User: What is the target, and where does the binder sit?

Model: The target is the acyl-coenzyme A thioesterase THEM4 from an unclassified Elusimicrobiota bacterium. A nanobody is modelled against a largely hydrophobic patch of strands, loops and a short helix, bordered by charged residues. All structures and binding outcomes here are computed predictions, not laboratory measurements.

User: Here is the target: MESEEKKQPHTGHKSHAACVACGGANPVGLRLKFVKQADGSVRASVFCRREMSGYDGFLHGGIAALMLDSAMTNCLFSMEIAALTAEFNLKYKAPVLIGRAAEVTARLVSDMAPLYVLSAELSQDGKVKVSGEAKFLKNIFLKD

Here is the starting nanobody: EVQLVESGGGLVQAGGSLRLSCVASGITGGLGIMAWYRQPPGNERDWVATIRGDRTDYADSVKGRFTVSRDNAKNTLYLQMNSLEPEDTATYYCWDFSRDIWGQGTLVTVSS

Predicted starting complex, target first:
């Protein structure tokens, strides 16, 4: 059995197969692949392609937001939790450069099941460029 | 500065009722997503109920007995607790989930 990658998160992502951020079945998506870390956080590396541009040479701020939300959602998936983003706050600290790899990480801040708070960071060359925090709800919308 | 103050706890016999209040002060923009949690003696906090707008959700152990509600004019969250059982004994906390602010808690003791 190969276990160098987190085998369960990709298999357990069938609800997100077409997801624009992490879905493997989305031909125009980012196809982020998150790997669970020993401390419980998740991490993905992504090359910032020109097709992801906002201003010339810079990653679109909405794509950065998408990467951060996906990281936090996948952190929950690694814990077998499916929850919806209810509130999301970002800080754009510096431009994210096209033509370079970026690292996106997320971690659990508060586990008050079924309510969760997560944080995420997008970095390049070891410098945090965008950070975010989001509140997730497991049950309040599943009844409809 | 936003503060949450719970009240209405006390000693009640099994089968009885209590209504808890959580008053939010210093709020601009009204109440966000609000929740009730309870911490039984010697245990961790457990979720009781959530309210967002008109939508509510409850832990299975309290469904049908507890009702969460809010009065936006008074910035107050309520928990109506009916048919109380000894297992409901706990310190009850309100949580402004949107702002990540907790109240100090109010103790509910349900005697047999």
């Amino acid at each position: 059995m190969e276990s160098e990658e987190k085998k369960q998160p990709h298999t357990g992502h069938k609800s997100h197969a077409a997801c624009v951020a992490c879905g493997g079945a989305n031909p125009v998506g980012l196809r982020l692949k998150f790997v669970k870390q020993a401390d419980g956080s998740v991490r993905a590396s992504v090359f910032c392609r020109r097709e992801m541009s906002g201003y010339d040479g810079f990653l679109h701020g909405g794509i950065a937001a998408l990467m951060l939300d996906s990281a936090m959602t996948n952190c929950l998936f690694s814990m077998e939790i499916a929850a919806l983003t209810a509130e999301f706050n970002l800080k754009y600290k510096a431009p994210v450069l096209i033509g370079r790899a970026a690292e996106v990480t997320a971690r659990l801040v508060s586990d008050m099941a079924p309510l969760y708070v997560l944080s995420a960071e997008l970095s390049q060359d070891g410098k945090v460029k965008v950070s975010g925090e989001a509140k997730f709800l497991k049950n309040i919308f599943l009844k409809d | 500065e936003v503060q949450l103050v719970e009240s209405g706890g006390g000693l009640v016999q099994a089968g009885g009722s209590l209504r808890l209040s959580c008053v939010a002060s210093g709020i601009t923009g009204g109440l966000g997503i609000m929740a009730w949690y309870r911490q039984p003696p010697g245990n961790e906090r457990d979720w009781v109920a959530t309210i967002r707008g008109d939508r509510t959700d409850y832990a299975d152990s309290v469904k049908g007995r507890f009702t969460v509600s809010r009065d936006n004019a008074k910035n107050t969250l309520y928990l109506q607790m009916n048919s109380l059982e000894p297992e409901d004994t706990a310190t009850y906390y309100c949580w402004d989930f949107s702002r990540d602010i907790w109240g100090q808690g109010t103790l509910v003791t349900v005697s047999s």

Numbering each chain sequentially, without an antibody scheme, what do the binder changes D57G and F97Y do?

Model: This mutant is predicted to be severely damaging. In the binder, CDR2's D57 forms a salt bridge with target K143, while CDR3's F97 nestles against target L115, Y116, V117, K135, F136 and L137. Glycine removes the charge, and tyrosine may bury a hydroxyl unfavorably. The mutant has no reliable placement, so its contacts are unknown.

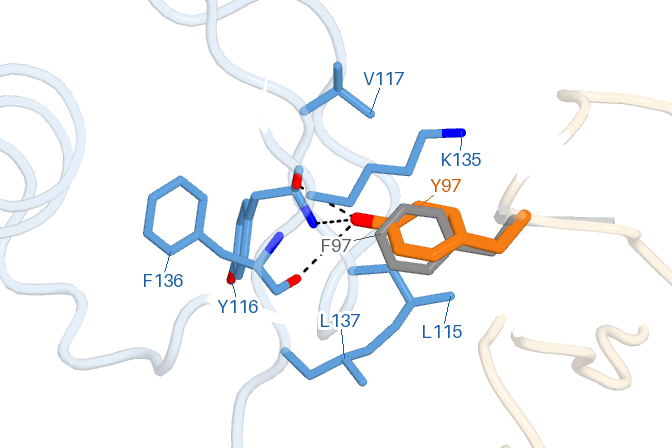
Binder F97Y is shown near target L115, Y116, V117 and L137, with the old side chain gray, the new one orange and target residues blue. Throughout, dashed lines are the polar contacts of just the one model drawn; only those that persist from model to model count as bonds in the text.

User: What about W95R with F97S?

Model: They are predicted to be very damaging relative to the parent sequence, the best design so far. Binder W95 in CDR3 normally covers target M112 and L115. Replacing two aromatics with polar residues probably strips away hydrophobic packing, and no dependable complex emerges.

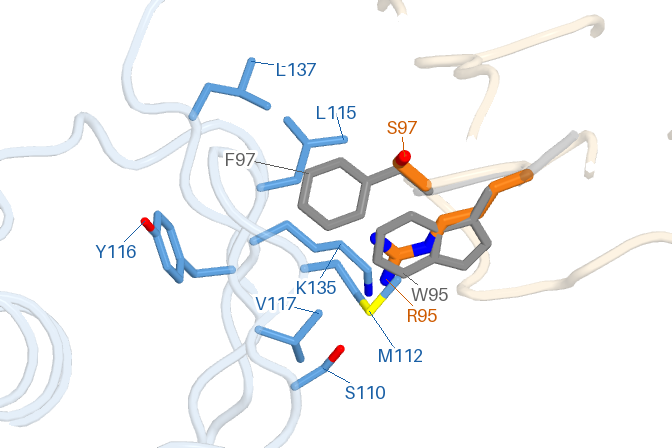
Binder W95R and F97S are overlaid on the parent pose near target M112, L115 and L137.

User: And T50F with F97V?

Model: The prediction is again strongly damaging, with no settled binding geometry. Binder T50 in CDR2 only grazes target L115 and I140. Phenylalanine might crowd that space, while valine probably cannot span the patch beneath binder F97.

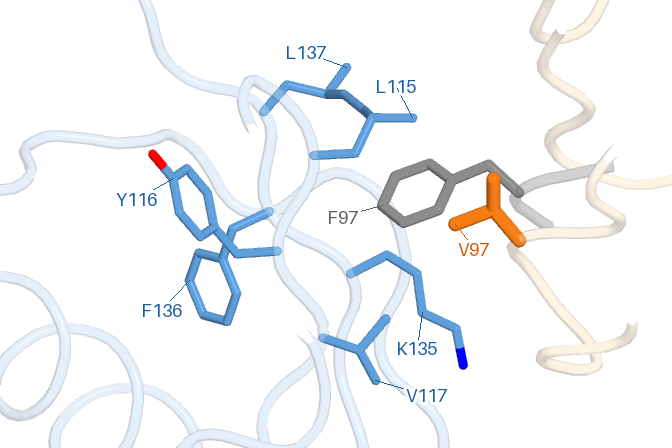
Binder F97V appears beside target L115, V117 and L137.

User: How do T50S and S98T fare?

Model: Though conservative, they are predicted to be highly damaging. Binder S98 in CDR3 hydrogen-bonds to target E87 and, through its backbone, to target K135. Threonine's extra methyl could disturb that arrangement, but the mutant's position is uncertain and T50S may contribute.

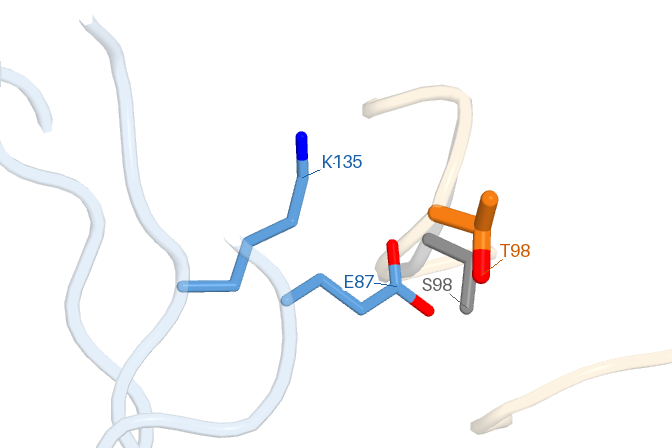
Binder S98T is overlaid on the parent pose beside target E87 and K135.

User: What happens with R52Y and S98D?

Model: A severely damaging effect is predicted, leaving no trustworthy complex. Binder R52 in CDR2 originally rests against target A86 and F141. Aspartate at binder position 98 would face target E87, so repulsion is plausible, although this mutant cannot separate the changes.

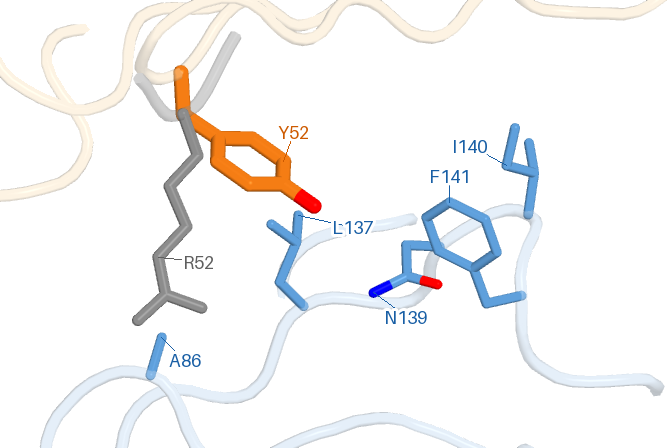
Binder R52Y is shown with target A86, L137 and F141.

User: And R52S with S98Y?

Model: This pair is also predicted to be very damaging. Serine may be too short to reach target A86 and F141, and tyrosine too bulky to keep the hydrogen bond to target E87. No credible docking is available to check either idea.

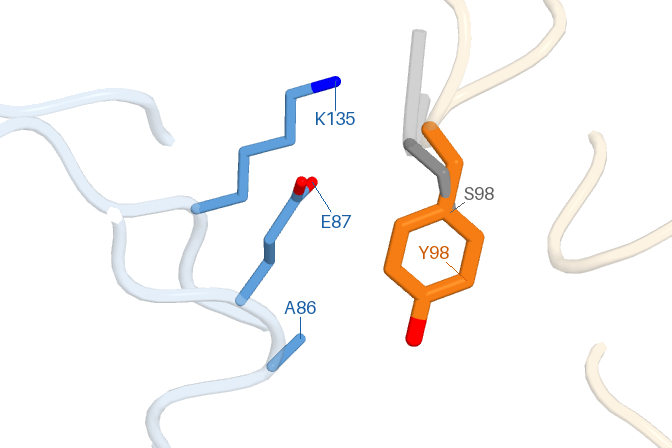
Binder S98Y appears near target A86, E87 and K135.

User: What about F97L with S98D?

Model: Together they are predicted to be strongly damaging, and the binding mode is unresolved. Leucine stays hydrophobic but lacks the flat ring lying against target L115 and L137, while aspartate again risks repelling target E87.

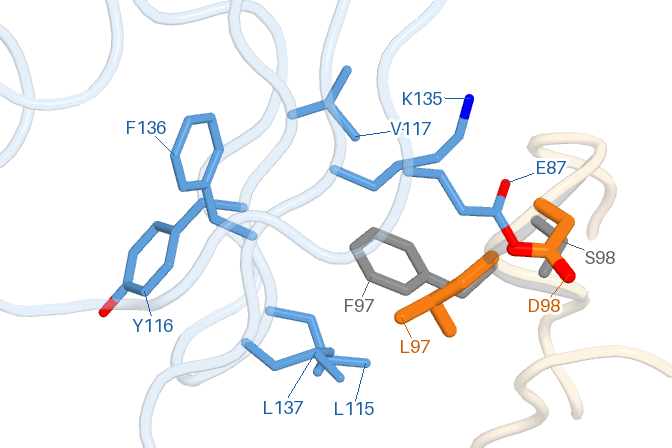
Binder F97L and S98D are overlaid on the parent pose near target E87, L115, K135 and L137.

User: How do R52Y and R55H fare?

Model: This mutant is predicted to be advantageous and becomes the parent sequence. Binder Y52 keeps the contacts with target A86 and F141 and adds L137. At CDR2 position 55, histidine gives up arginine's salt bridge to target D144 but touches target I140 as well as F141. Broader nonpolar packing may outweigh both that loss and binder F97's lost contact with target Y116. Neither change earns sole credit, but S98D now looks the likelier culprit in its earlier pairing with R52Y.

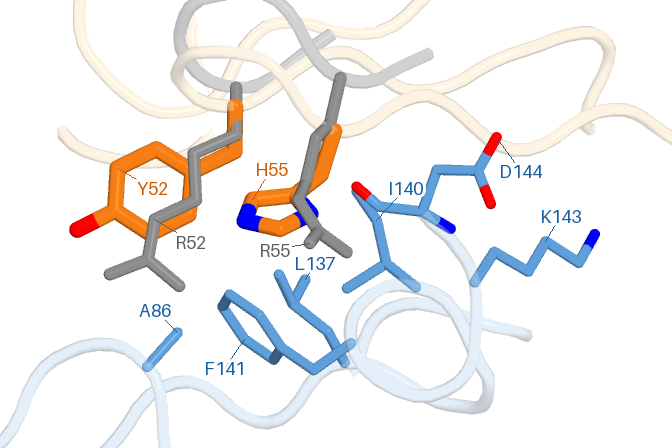
Binder R52Y and R55H are shown with target A86, L137, I140, F141 and D144.

User: What do I33L and T56K do?

Model: Against the new parent sequence, they are predicted to be highly damaging, with no clear placement. Binder I33 in CDR1 leans on target E87 and L137, whereas CDR2's T56 only brushes target I140 and K143. Leucine's different branching may fit poorly, or lysine may repel target K143.

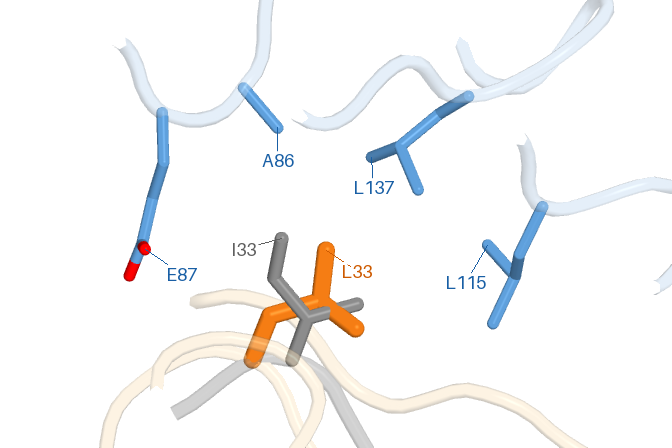
Binder I33L appears beside target E87 and L137.

User: And T56E with F97E?

Model: That combination is predicted to be severely damaging and yields no reliable complex. Binder T56 is peripheral, but F97 lies against target L115, V117, K135 and L137. Burying a carboxylate there probably costs more than any attraction to the target's lysines repays.

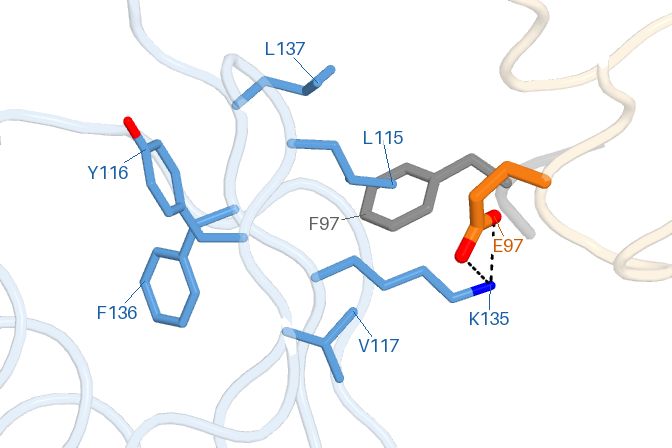
Binder F97E is shown among target L115, V117, K135 and L137.

User: What about D57N with W95H?

Model: Their predicted effect is very damaging. Binder D57 touches target I140 and pairs with K143, a salt bridge that neutral asparagine cannot make. Histidine also offers target M112 and L115 a smaller, more polar ring. Without a convincing docked structure, either could be responsible.

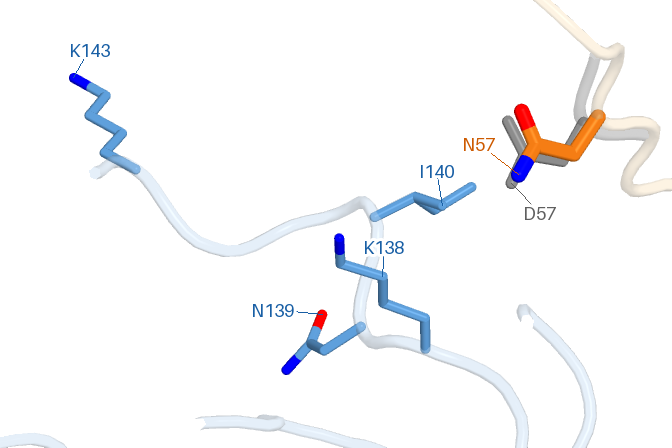
Binder D57N appears near target I140 and K143.

User: How do G53D and H55R fare?

Model: They are predicted to be strongly damaging, leaving the orientation uncertain. Binder G53 in CDR2 has no consistent target contact, and H55, beside target I140 and F141, simply reverts to its starting residue. The contacts do not explain this result, though the loop may need glycine's flexibility.

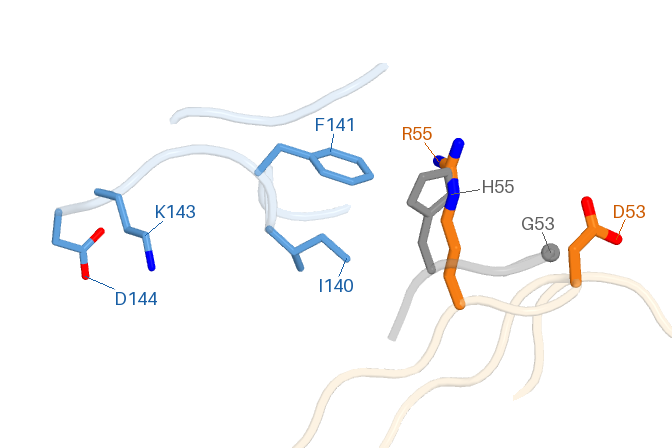
Binder G53D and H55R are shown with target I140, F141, K143 and D144.

User: And H55R with W95I?

Model: The pair is predicted to be advantageous, and both changes enter the parent sequence. Binder R55 keeps the packing against target I140 and F141 and adds a hydrogen bond to the latter's backbone. Binder I95 loses target L115 and only skims M112, but binder F97 now reaches target M112 and regains Y116, perhaps because its smaller neighbor leaves room. The credit cannot be divided, although G53D now seems the likelier problem in the previous mutant.

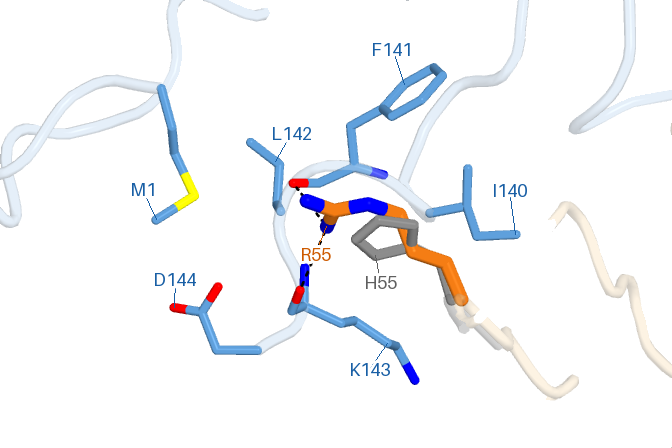
Binder H55R appears beside target I140, F141 and D144.

User: What happens with I33R and T56N?

Model: A highly damaging result is predicted, with no dependable binding mode. Binder I33 now contacts target E87, K135 and L137. Arginine could in principle pair with that glutamate, but may be too long or repel the lysine. Binder T56 makes only glancing contacts, though its change could still matter.

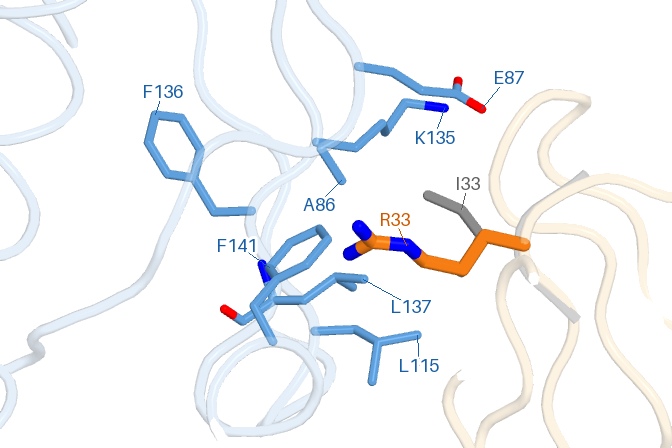
Binder I33R is overlaid on the parent pose near target E87, K135 and L137.

User: What about I51N with S98T?

Model: This mutant is predicted to be very damaging and cannot be placed reliably. Binder I51 in CDR2 scarcely meets target I140, so asparagine might instead unsettle the nanobody's own packing. Threonine may again distort the hydrogen bonds to target E87 and K135.

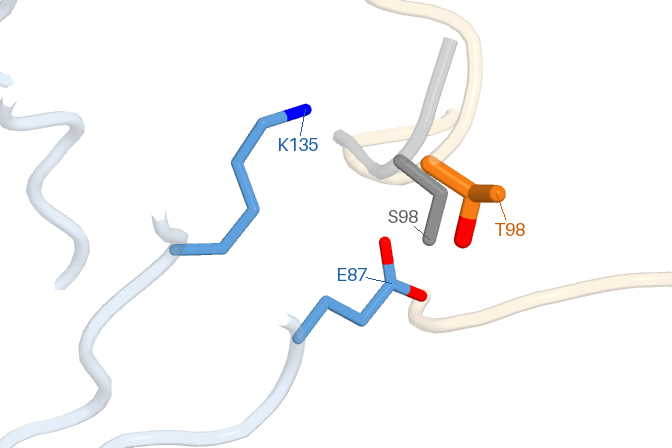
Binder S98T is superimposed on the parent pose with target E87 and K135.

User: And D57Y with F97V?

Model: These changes are predicted to be severely damaging, with no well-defined complex. Tyrosine forfeits the salt bridge to target K143, and valine probably leaves much of the surface around target M112, L115 and L137 uncovered. The parent sequence stays unchanged.

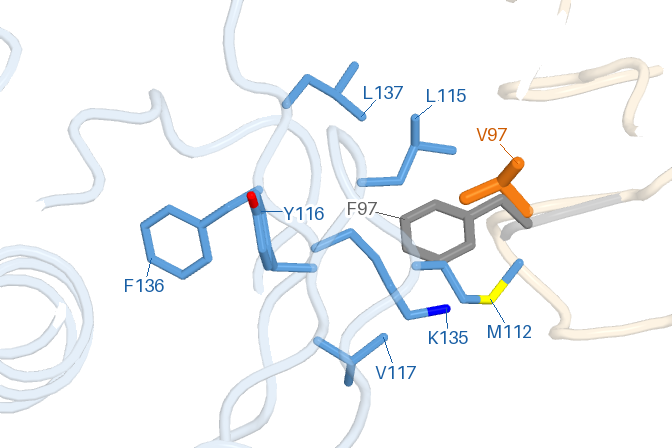
Binder F97V is overlaid on the parent pose among target M112, L115, Y116 and L137.

User: Which design is best overall?

Model: It is the one carrying R52Y and W95I, with position 55 back to arginine: EVQLVESGGGLVQAGGSLRLSCVASGITGGLGIMAWYRQPPGNERDWVATIYGDRTDYADSVKGRFTVSRDNAKNTLYLQMNSLEPEDTATYYCIDFSRDIWGQGTLVTVSS

Its predicted binding is far better than the starting nanobody's, although confidence in the modelled interface is moderate.

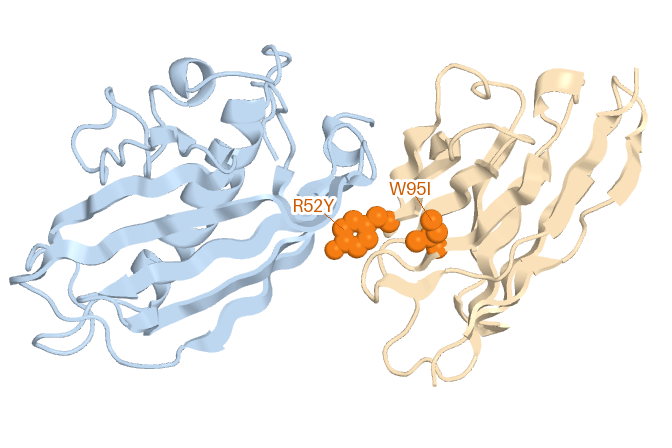
The final complex shows the target in pale blue and the binder in pale orange, with the R52Y and W95I side chains as orange spheres.

User: What does this target want from a binder?

Model: The predictions favor a hydrophobic center with well-placed polar contacts around it. Binder F97 supplies a nonpolar ring over target M112, L115, Y116, V117 and L137, with the branched binder I33 also against L137. Framework residues Y37 and W102 flank target M112, binder W47 meets target P114, and binder position 95 can be a smaller hydrophobe.

In CDR2, the favored residues are an aromatic Y52, which packs against target L137 and F141 and hydrogen-bonds to the backbone of target A86, a long R55 alongside target I140 and F141, and an acidic D57 facing target K143. In CDR3, a small S98 bonds to target E87 and K135.

The predictions argue against replacing binder F97, S98 or I33, removing the charge of binder D57, or putting aspartate at binder position 53. Because every mutant carries two changes, these single-position preferences remain inferences.